Scientist: The target is an IclR family transcriptional regulator from Streptomyces, possibly just one domain of it, and the binder is a 79-residue minibinder.

Target sequence: MELSACVRHVCVGDLQPGFAAVFGKALLAALPEDEVRGILRRAGTPAVTSHTIDDPEELVRHLREIARRGYAIDDEENELATRCIGATVYDYRNTPIGGISISSMAFELDEQRVRVLAPLVVGAAREISQALGHR

Starting design: REIRSLAVRRDGRDVVITVEVGDDGDLIITVTDRDSDDPEARVPLPADLPEGSSVTLAILLRLDDGQRVLAVTVRRARR

Modelled complex:
């Protein structure tokens, strides 16, 4: 098991799908839709792979589903052969401030594995948020 | 396993996030500020996670001069 930490200033402009696409989608899903649309107008929806959701209206529909179910899936959208499950972390103000994810090879993180792991990711995000004061 | 700590300044407070791997392989994430009762979040590392998989916690900080990302990644090494 290898542990690494990044404690550097990384200027992340607007929230972008390419910010480890699962984190970007999870964070965007926690924002008001008009704010999301503003972000998409300014940053666009650049495709990283052929699986990237690059249609703004399709992405907004996808974000609504993420908000409803509580987790995001990056299905080869940032890197071919990679799949990620992510969930948003909130602070005491109920502000989305980050996320937690599991990333694996897409062929090993299949639909059944996602059903098992997604509740764990959501639960972890909830526990971290509660530790940060989220109610 | 080594303990990693990240100091996060949020709304004028120092919040310390500590990540360690527990004896059973779980991630133990501790979020502490000066006024807390040492709260703890426990993040299980799934036993059936495929080799080469990773778990990432990322925190977006809003600072006076912009935004920053702090990230901690734990990877299950391939044999």
């Amino acid at each position: 098991m290898e542990l690494s930490a990044c404690v550097r200033h990384v200027c992340v402009g607007d929230l972008q799908p390419g910010f480890a696409a699962v984190f970007g989608k999870a964070l965007l899903a926690a924002l008001p839709e008009d704010e999301v649309r503003g972000i998409l107008r300014r940053a666009g929806t650049p495709a990283v792979t052929s699986h990237t959701i690059d249609d703004p209206e399709e992405l907004v529909r996808h974000l609504r589903e993420i908000a409803r179910r509580g987790y995001a899936i990056d299905d080869e959208e940032n890197e071919l052969a990679t799949r990620c499950i992510g969930a948003t972390v909130y602070d005491y103000r109920n502000t989305p401030i980050g996320g937690i994810s599991i990333s694996s090879m897409a062929f090993e993180l299949d639909e059944q594995r996602v059903r098992v792991l997604a509740p764990l990711v959501v639960g972890a995000a909830r526990e971290i948020s509660q530790a940060l004061g989220h109610r | 396993r080594e303990i990693r700590s990240l100091a996060v300044r949020r709304d004028g407070r120092d919040v310390v996030i500590t990540v360690e791997v527990g004896d059973d392989g779980d991630l133990i994430i501790t979020v502490t500020d000066r006024d807390s009762d040492d709260p703890e979040a426990r993040v299980p590392l799934p036993a059936d996670l495929p080799e080469g998989s990773s778990v990432t916690l990322a925190i977006l900080l809003r600072l006076d001069d912009g935004q920053r990302v702090l990230a901690v990644t734990v990877r299950r090494a391939r044999r």

How does it sit?

Colleague: Binder strand 5 pairs with the target's sheet, making backbone hydrogen bonds to Ile97, Gly99, Ser101 and Ser103. Strands 3 and 4 lie against the target helix bearing Ala124, Glu127 and Ile128, while strand 6 pairs with the target's N-terminal stretch. None of these binders has been made or assayed, so every structure and binding effect is a prediction.

Scientist: What do E51D and Q67P do together?

Colleague: Binder loop residue Glu51 grazes target Glu108, and Gln67, on strand 6, brushes target residues 10 to 13. Predicted binding is essentially unchanged, so the starting design remains the incumbent. Asp51 still only grazes Glu108, and Pro67 packs against target Val12 without an evident net benefit.

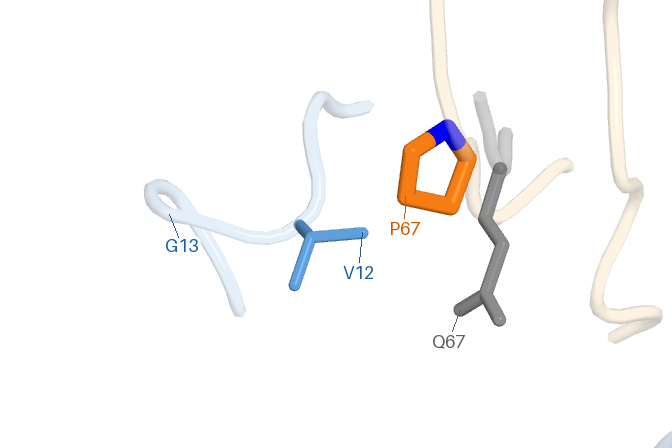
Q67P near target Val12 and Gly13, with the old side chain gray, the new one orange and target residues blue. Here and below, any dashes link polar atoms that lie close in one sampled model; some don't hold up in repeat predictions, and the text doesn't count them.

Scientist: What about V43H, on strand 4?

Colleague: Val43 rests on target Ile100 and Ala124. The mutation is predicted to improve binding, and this variant becomes the incumbent. The pose shifts, and His43 both packs against and hydrogen-bonds to target Glu127. Histidine offers that carboxylate a polar partner, which valine cannot. Binder Val8 and Ile17 also reach target Leu132 and Ile128, so the repositioning may share the credit.

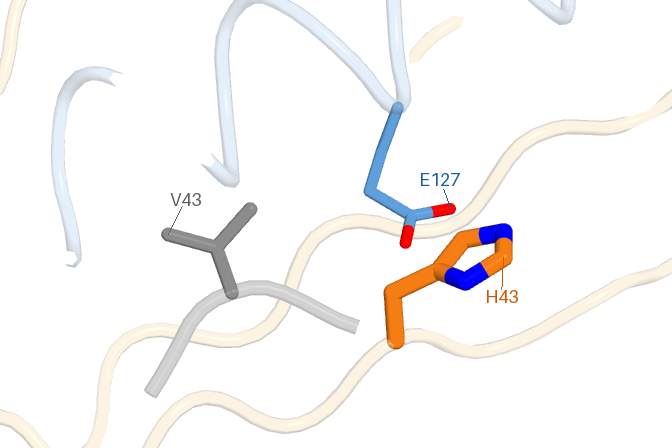
V43H beside target Glu127, with the old binder laid onto the new pose.

Scientist: And R13Y with P50D?

Colleague: Arg13, on strand 2, hardly reaches target Ala131, while loop residue Pro50 sits against target Glu108 and Arg113. This variant is expected to be a much weaker binder and is dropped. It has no reliable pose to interpret. Losing proline's rigidity and placing an acid near Glu108 could hurt, but R13Y could be responsible too.

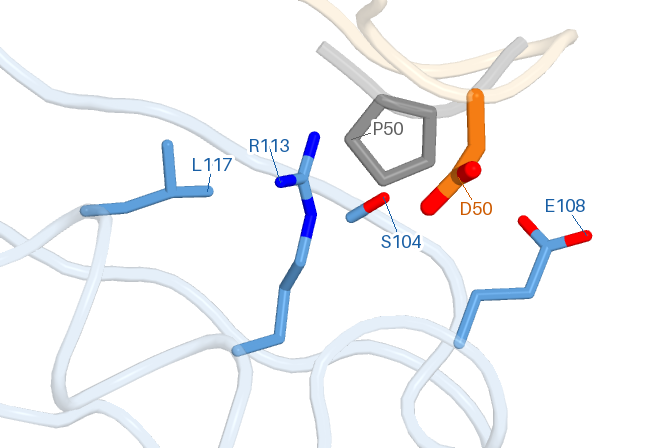
P50D with target Ser104, Glu108, Arg113 and Leu117.

Scientist: How does the combination of V31A, L45M and L49V fare?

Colleague: Val31 on strand 3 contacts target Ala131, Leu45 on strand 4 contacts target Ala124, and loop residue Leu49 lies on target Ile102 and Leu117. Predicted binding holds about level, and the incumbent stays. Met45 keeps its contact, but the smaller Ala31 and Val49 only skim their partners. A new salt bridge from binder Asp48 to target Arg113 may offset the lost packing.

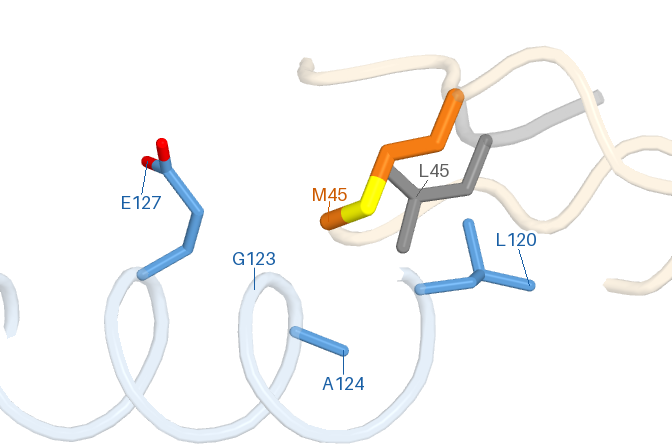
L45M with target Leu120, Gly123, Ala124 and Glu127.

Scientist: Suppose we take L45I with S53A.

Colleague: Leu45 leans on target Ala124, and Ser53, on strand 5, hydrogen-bonds to target Ser104. The pair is predicted to boost binding, and both mutations enter the incumbent. Ile45 covers target Leu120 as well as Ala124, while Ala53 gives up the hydrogen bond and just brushes target Ser103 and Ser104. Isoleucine suits a strand and this nonpolar patch, which may explain the gain, though neither mutation is isolated.

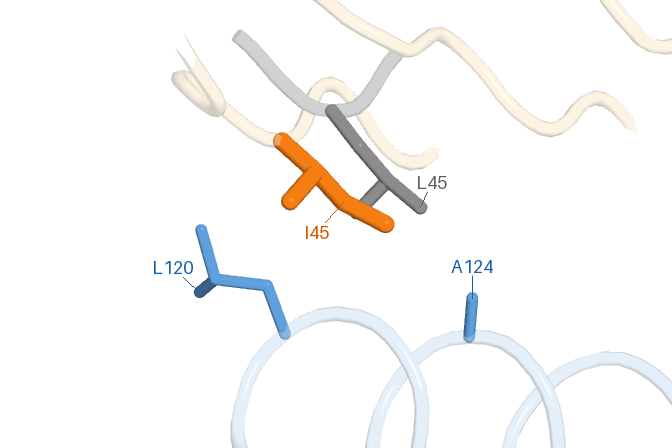
L45I with target Leu120 and Ala124.

Scientist: What happens with E40L and D48R?

Colleague: Glu40, on strand 4, has no lasting target contact, and loop residue Asp48 makes a backbone hydrogen bond to target Arg113. Binding is predicted to stay about the same, so neither is kept. Leu40 finds no steady partner, and Arg48 only grazes Arg113. Even reversing the charge at 48 seems to matter little here.

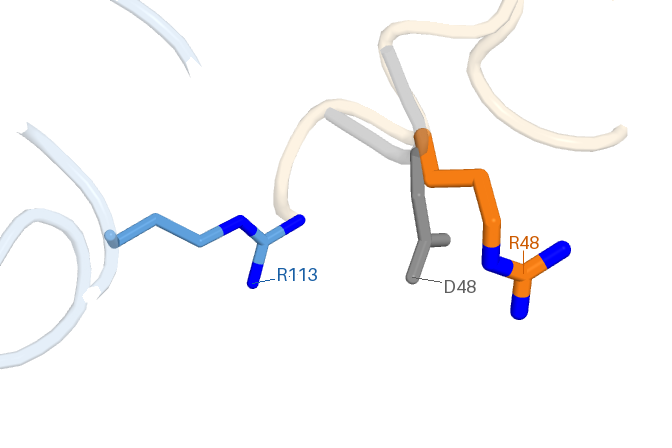
D48R beside target Arg113.

Scientist: And A58E, in the pairing strand?

Colleague: Ala58 nestles against target Phe19 and Phe23, its backbone bonded to target Gly99. The mutation is predicted to impair binding severely and is rejected. Glu58 keeps the backbone bond and Phe23 and even forms a salt bridge with target Arg8. However, the pose shifts, and binder Ile17 and Ile45 lose contacts with the helix. A longer, charged side chain probably fits poorly beside those aromatic rings.

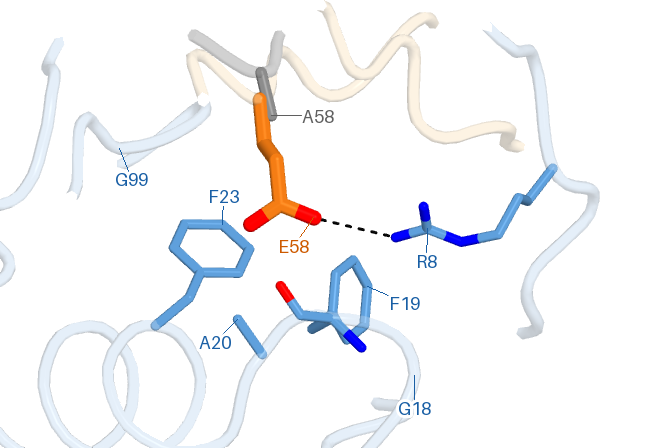
A58E with target Arg8, Gly18, Phe19, Ala20, Phe23 and Gly99.

Scientist: What about its neighbor, with L57I?

Colleague: Leu57 makes only glancing contact with target Gly99, Ile100 and Ile128. Predicted binding hardly moves, and leucine stays. Ile57 packs on both of those isoleucines, but binder Ile17 loses target Leu132, so the mutation may merely redistribute the packing.

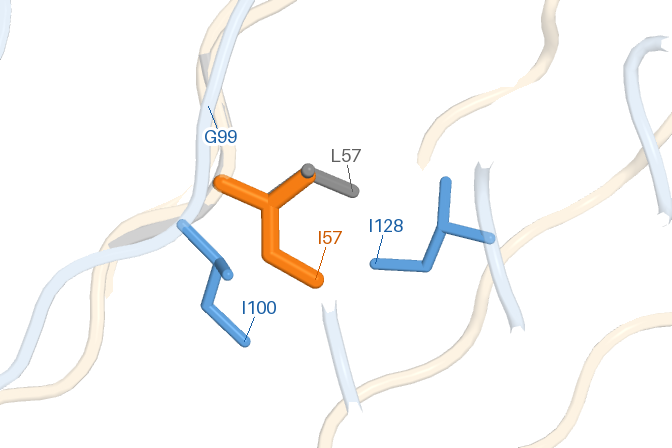
L57I with target Gly99, Ile100 and Ile128.

Scientist: How about L6M, D48R and Q67P together?

Colleague: Leu6, on strand 1, has no steady partner, Asp48 has its backbone bond to target Arg113, and Gln67 now brushes target Met1, Glu2 and Ala5. This variant is expected to be a stronger binder and takes over as the incumbent. Met6 stays off the interface, Arg48 keeps the backbone bond, and Pro67 settles against target Met1 and His9. That packing is a plausible contributor. Still, D48R and Q67P each appeared in a neutral variant earlier, so the credit stays with the combination.

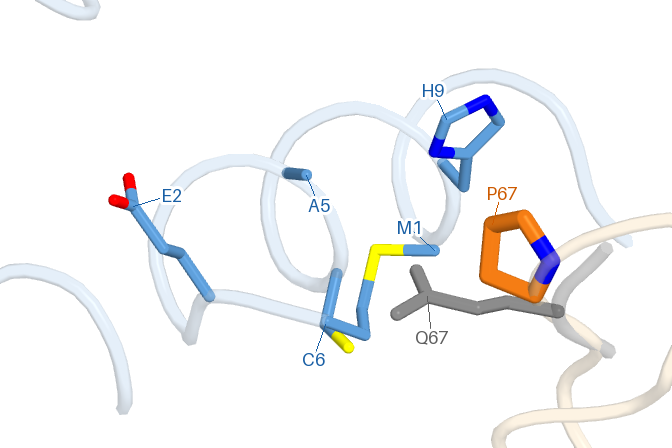
Q67P with target Met1, Glu2, Ala5, Cys6 and His9.

Scientist: What follows from A47Q, T56L and L60Y?

Colleague: Loop residue Ala47 skims target Arg113, Leu117 and Leu120. On strand 5, Thr56 touches target Phe23 and pairs with Ser101, while Leu60 packs against target Cys6, Val10 and Ile97 and pairs with the last of these. The set is predicted to diminish binding and is discarded. In a different pose, Leu56 pairs with target Ser103 and Tyr60 with target Gly99, so the strand has slipped by two residues. Gln47 makes only light contacts. Tyrosine may be too bulky for leucine's site, though the three mutations aren't separated.

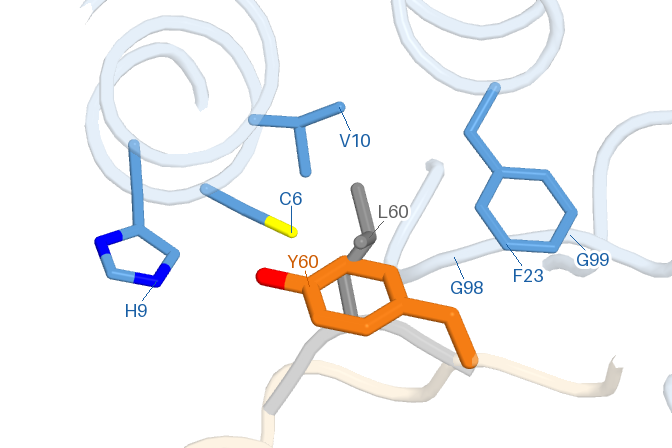
L60Y with target Cys6, His9, Val10, Phe23, Gly98 and Gly99, the old binder laid onto the new pose.

Scientist: And E40L paired with V69L?

Colleague: Glu40 has no steady partner, and Val69, on strand 6, rests on target Leu15. A weaker binder is expected, so the incumbent stands. Leu40 grazes target Ala131, and Leu69 moves to target Val10. Binder Arg62 and Pro67 both lose target Met1, and binder Leu57 loses target Ile128, suggesting that the changes unsettle packing elsewhere.

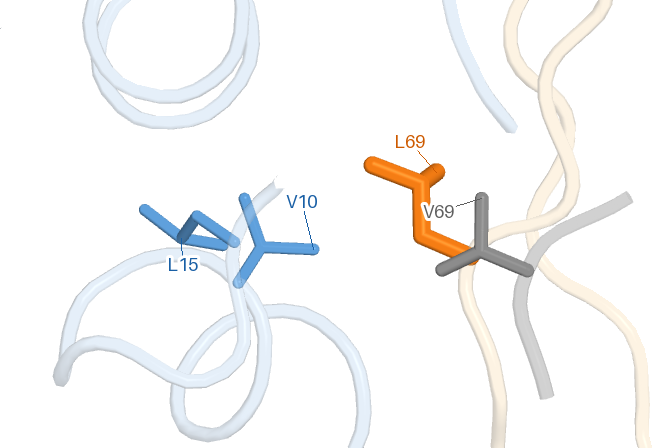
V69L with target Val10 and Leu15.

Scientist: What does V15L do on strand 2?

Colleague: Binder Val15 scarcely touches target Ala131. Leucine there is predicted to impair binding sharply and is not kept. No dependable pose emerges, so contacts can't explain the result. Valine's branching near the backbone favors strands, and it may be supporting the binder's own fold.

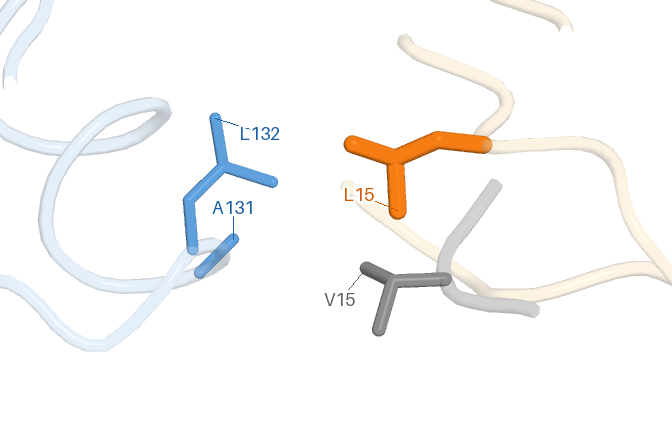
V15L near target Ala131 and Leu132, with the variant laid onto the earlier design's pose.

Scientist: What if D14Q comes with two reversions, H43V and R48D?

Colleague: Asp14, on strand 2, has no steady contact, His43 holds target Glu127, and Arg48 has the backbone bond to target Arg113. Binding is predicted to diminish greatly, and the incumbent is retained. Gln14 stays clear of the target and Asp48 keeps the bond, but Val43 turns to target Ala124 and Ile128. The pose shifts, binder Val8 and Ile17 lose their partners, and binder Asp11 ends up near the like-charged target Asp91. That fits a role for His43 in setting the pose, although the other mutations may contribute.

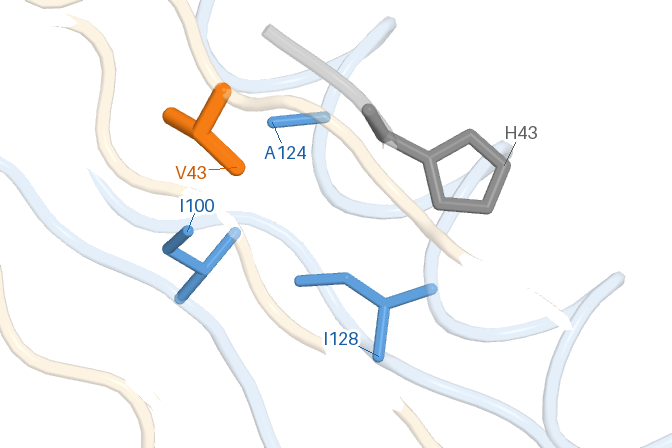
H43V with target Ile100, Ala124 and Ile128, the old binder laid onto the new pose.

Scientist: How do E40L and L57I behave together?

Colleague: Glu40 has no steady partner, and Leu57 lies on target Ile128. They are predicted to impair binding, and both are left out. Leu40 packs against target Ala131 and Ile57 adds target Ile100. Yet binder Val8 and Arg10 lose target Leu132, and binder Ile17 loses target Ile128. Those losses may outweigh the local gains.

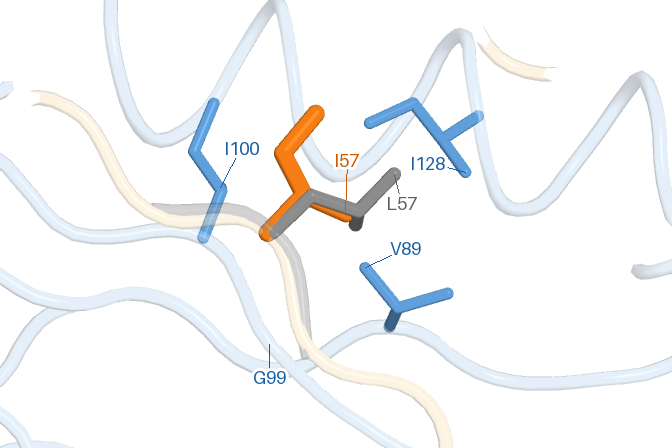
L57I with target Val89, Gly99, Ile100 and Ile128.

Scientist: And V69L alone?

Colleague: Val69 sits on target Leu15. The variant is expected to be a weaker binder, so valine remains. Leu69 keeps that contact, but binder Arg62 and Pro67 again lose target Met1. Both variants with this mutation share that loss, so the longer side chain probably disturbs packing at the target's N-terminus.

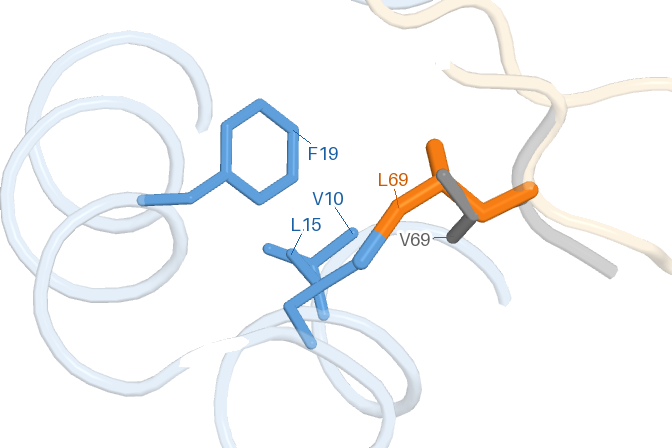
V69L with target Val10, Leu15 and Phe19.

Scientist: What about R10I with L57I?

Colleague: Arg10, on strand 1, hydrogen-bonds to the backbone of target Ala131 and packs against target Leu132, while Leu57 contacts target Ile128. No appreciable change in binding is predicted, and the incumbent stays. Ile10 trades the hydrogen bond for packing on target Tyr92 and keeps Leu132, and Ile57 adds target Ile100. Binder Val8 and Ile17 lose their partners, so gains and losses seem to cancel.

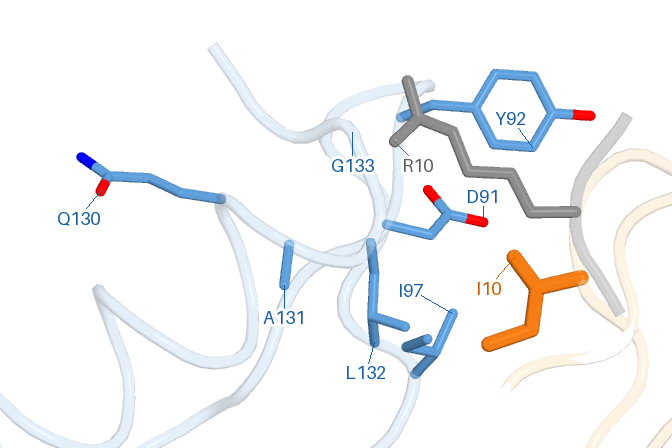
R10I with target Asp91, Tyr92, Ile97, Gln130, Ala131, Leu132 and Gly133.

Scientist: How does A53V turn out?

Colleague: Ala53 lightly touches target Ser103 and Ser104. Valine is predicted to diminish binding drastically and is rejected. It makes the same faint contacts, but binder Arg48 loses its bond to target Arg113, and binder Val8 and Ile17 come off the helix. The local contacts don't explain so large an effect. Since serine and alanine are both accommodated, a branched side chain may strain the adjoining loop.

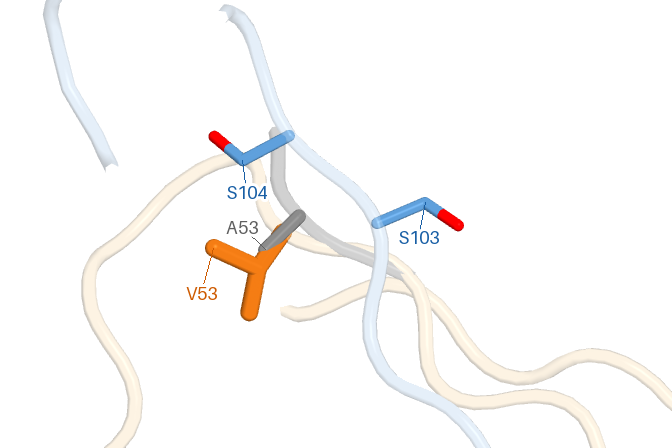
A53V with target Ser103 and Ser104.

Scientist: And I17W, A53V and A71E together?

Colleague: Ile17, on strand 2, packs against target Ile128, Ala53 brushes the two serines, and Ala71, on strand 6, grazes target Leu15. A far weaker binder is expected, and none is adopted. In a shifted pose, Trp17 contacts target Val89, Ile97 and Leu132, Val53 reaches target Ile102, and Glu71 lies on target Phe23. Binder His43 loses its hold on target Glu127. Tryptophan's bulk may drive the shift, but A53V alone already carries a large predicted penalty.

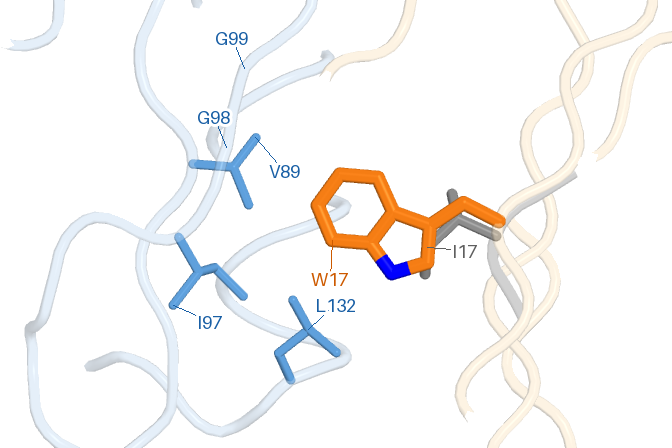
I17W with target Val89, Ile97, Gly98, Gly99 and Leu132, the old binder laid onto the new pose.

Scientist: What does R34A with L57I give?

Colleague: Loop residue Arg34 has no steady target contact, and Leu57 lies on target Ile128. The pair is predicted to impair binding, leaving the incumbent in place. Ala34 stays off the interface and Ile57 again adds target Ile100, so the contacts don't account for the drop. L57I is neutral alone on an earlier incumbent, and none of its combinations is predicted to improve binding.

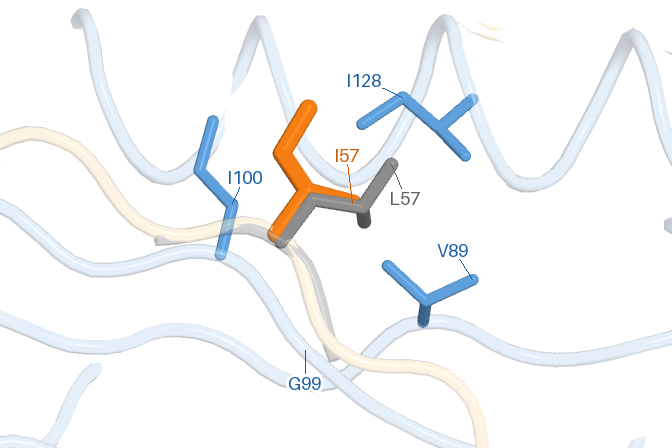
L57I with target Val89, Gly99, Ile100 and Ile128.

Scientist: Which design is best overall, then?

Colleague: The one carrying L6M, V43H, L45I, D48R, S53A and Q67P. It is expected to be a much stronger binder than the starting design, and its interface is predicted with confidence.

Final design: REIRSMAVRRDGRDVVITVEVGDDGDLIITVTDRDSDDPEARHPIPARLPEGASVTLAILLRLDDGPRVLAVTVRRARR

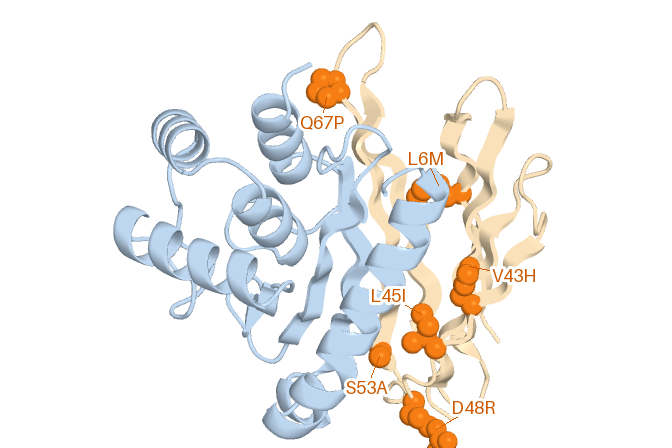
The whole final complex, with the target pale blue, the binder pale orange and side chains that differ from the start as orange spheres.

Scientist: So what does this target want from a binder?

Colleague: The predictions favor a strand held in register, with binder residues 54, 56, 58 and 60 paired to target Ser103, Ser101, Gly99 and Ile97. They favor a small, uncharged side chain at 58 beside target Phe23, a small, unbranched one at 53, and keeping Leu60 against target Cys6 and Val10.

Along the target's helix, they favor histidine at 43 to hydrogen-bond with Glu127, with nonpolar packing around it. Binder Ile45 covers target Leu120 and Ala124, binder Ile17, Ile29 and Leu57 meet target Ile128, and binder Val8 meets target Leu132. Elsewhere, the favored design sets Leu49 and Pro50 against target Ile102 and Glu108, Pro67 against target Met1 and His9, and Val69 against target Leu15.

They argue against glutamate at 58, valine at 53, and leucine in place of Val15 or Val69. A new contact, even a salt bridge, is no sign of better predicted binding if it costs packing elsewhere or moves the strand out of register.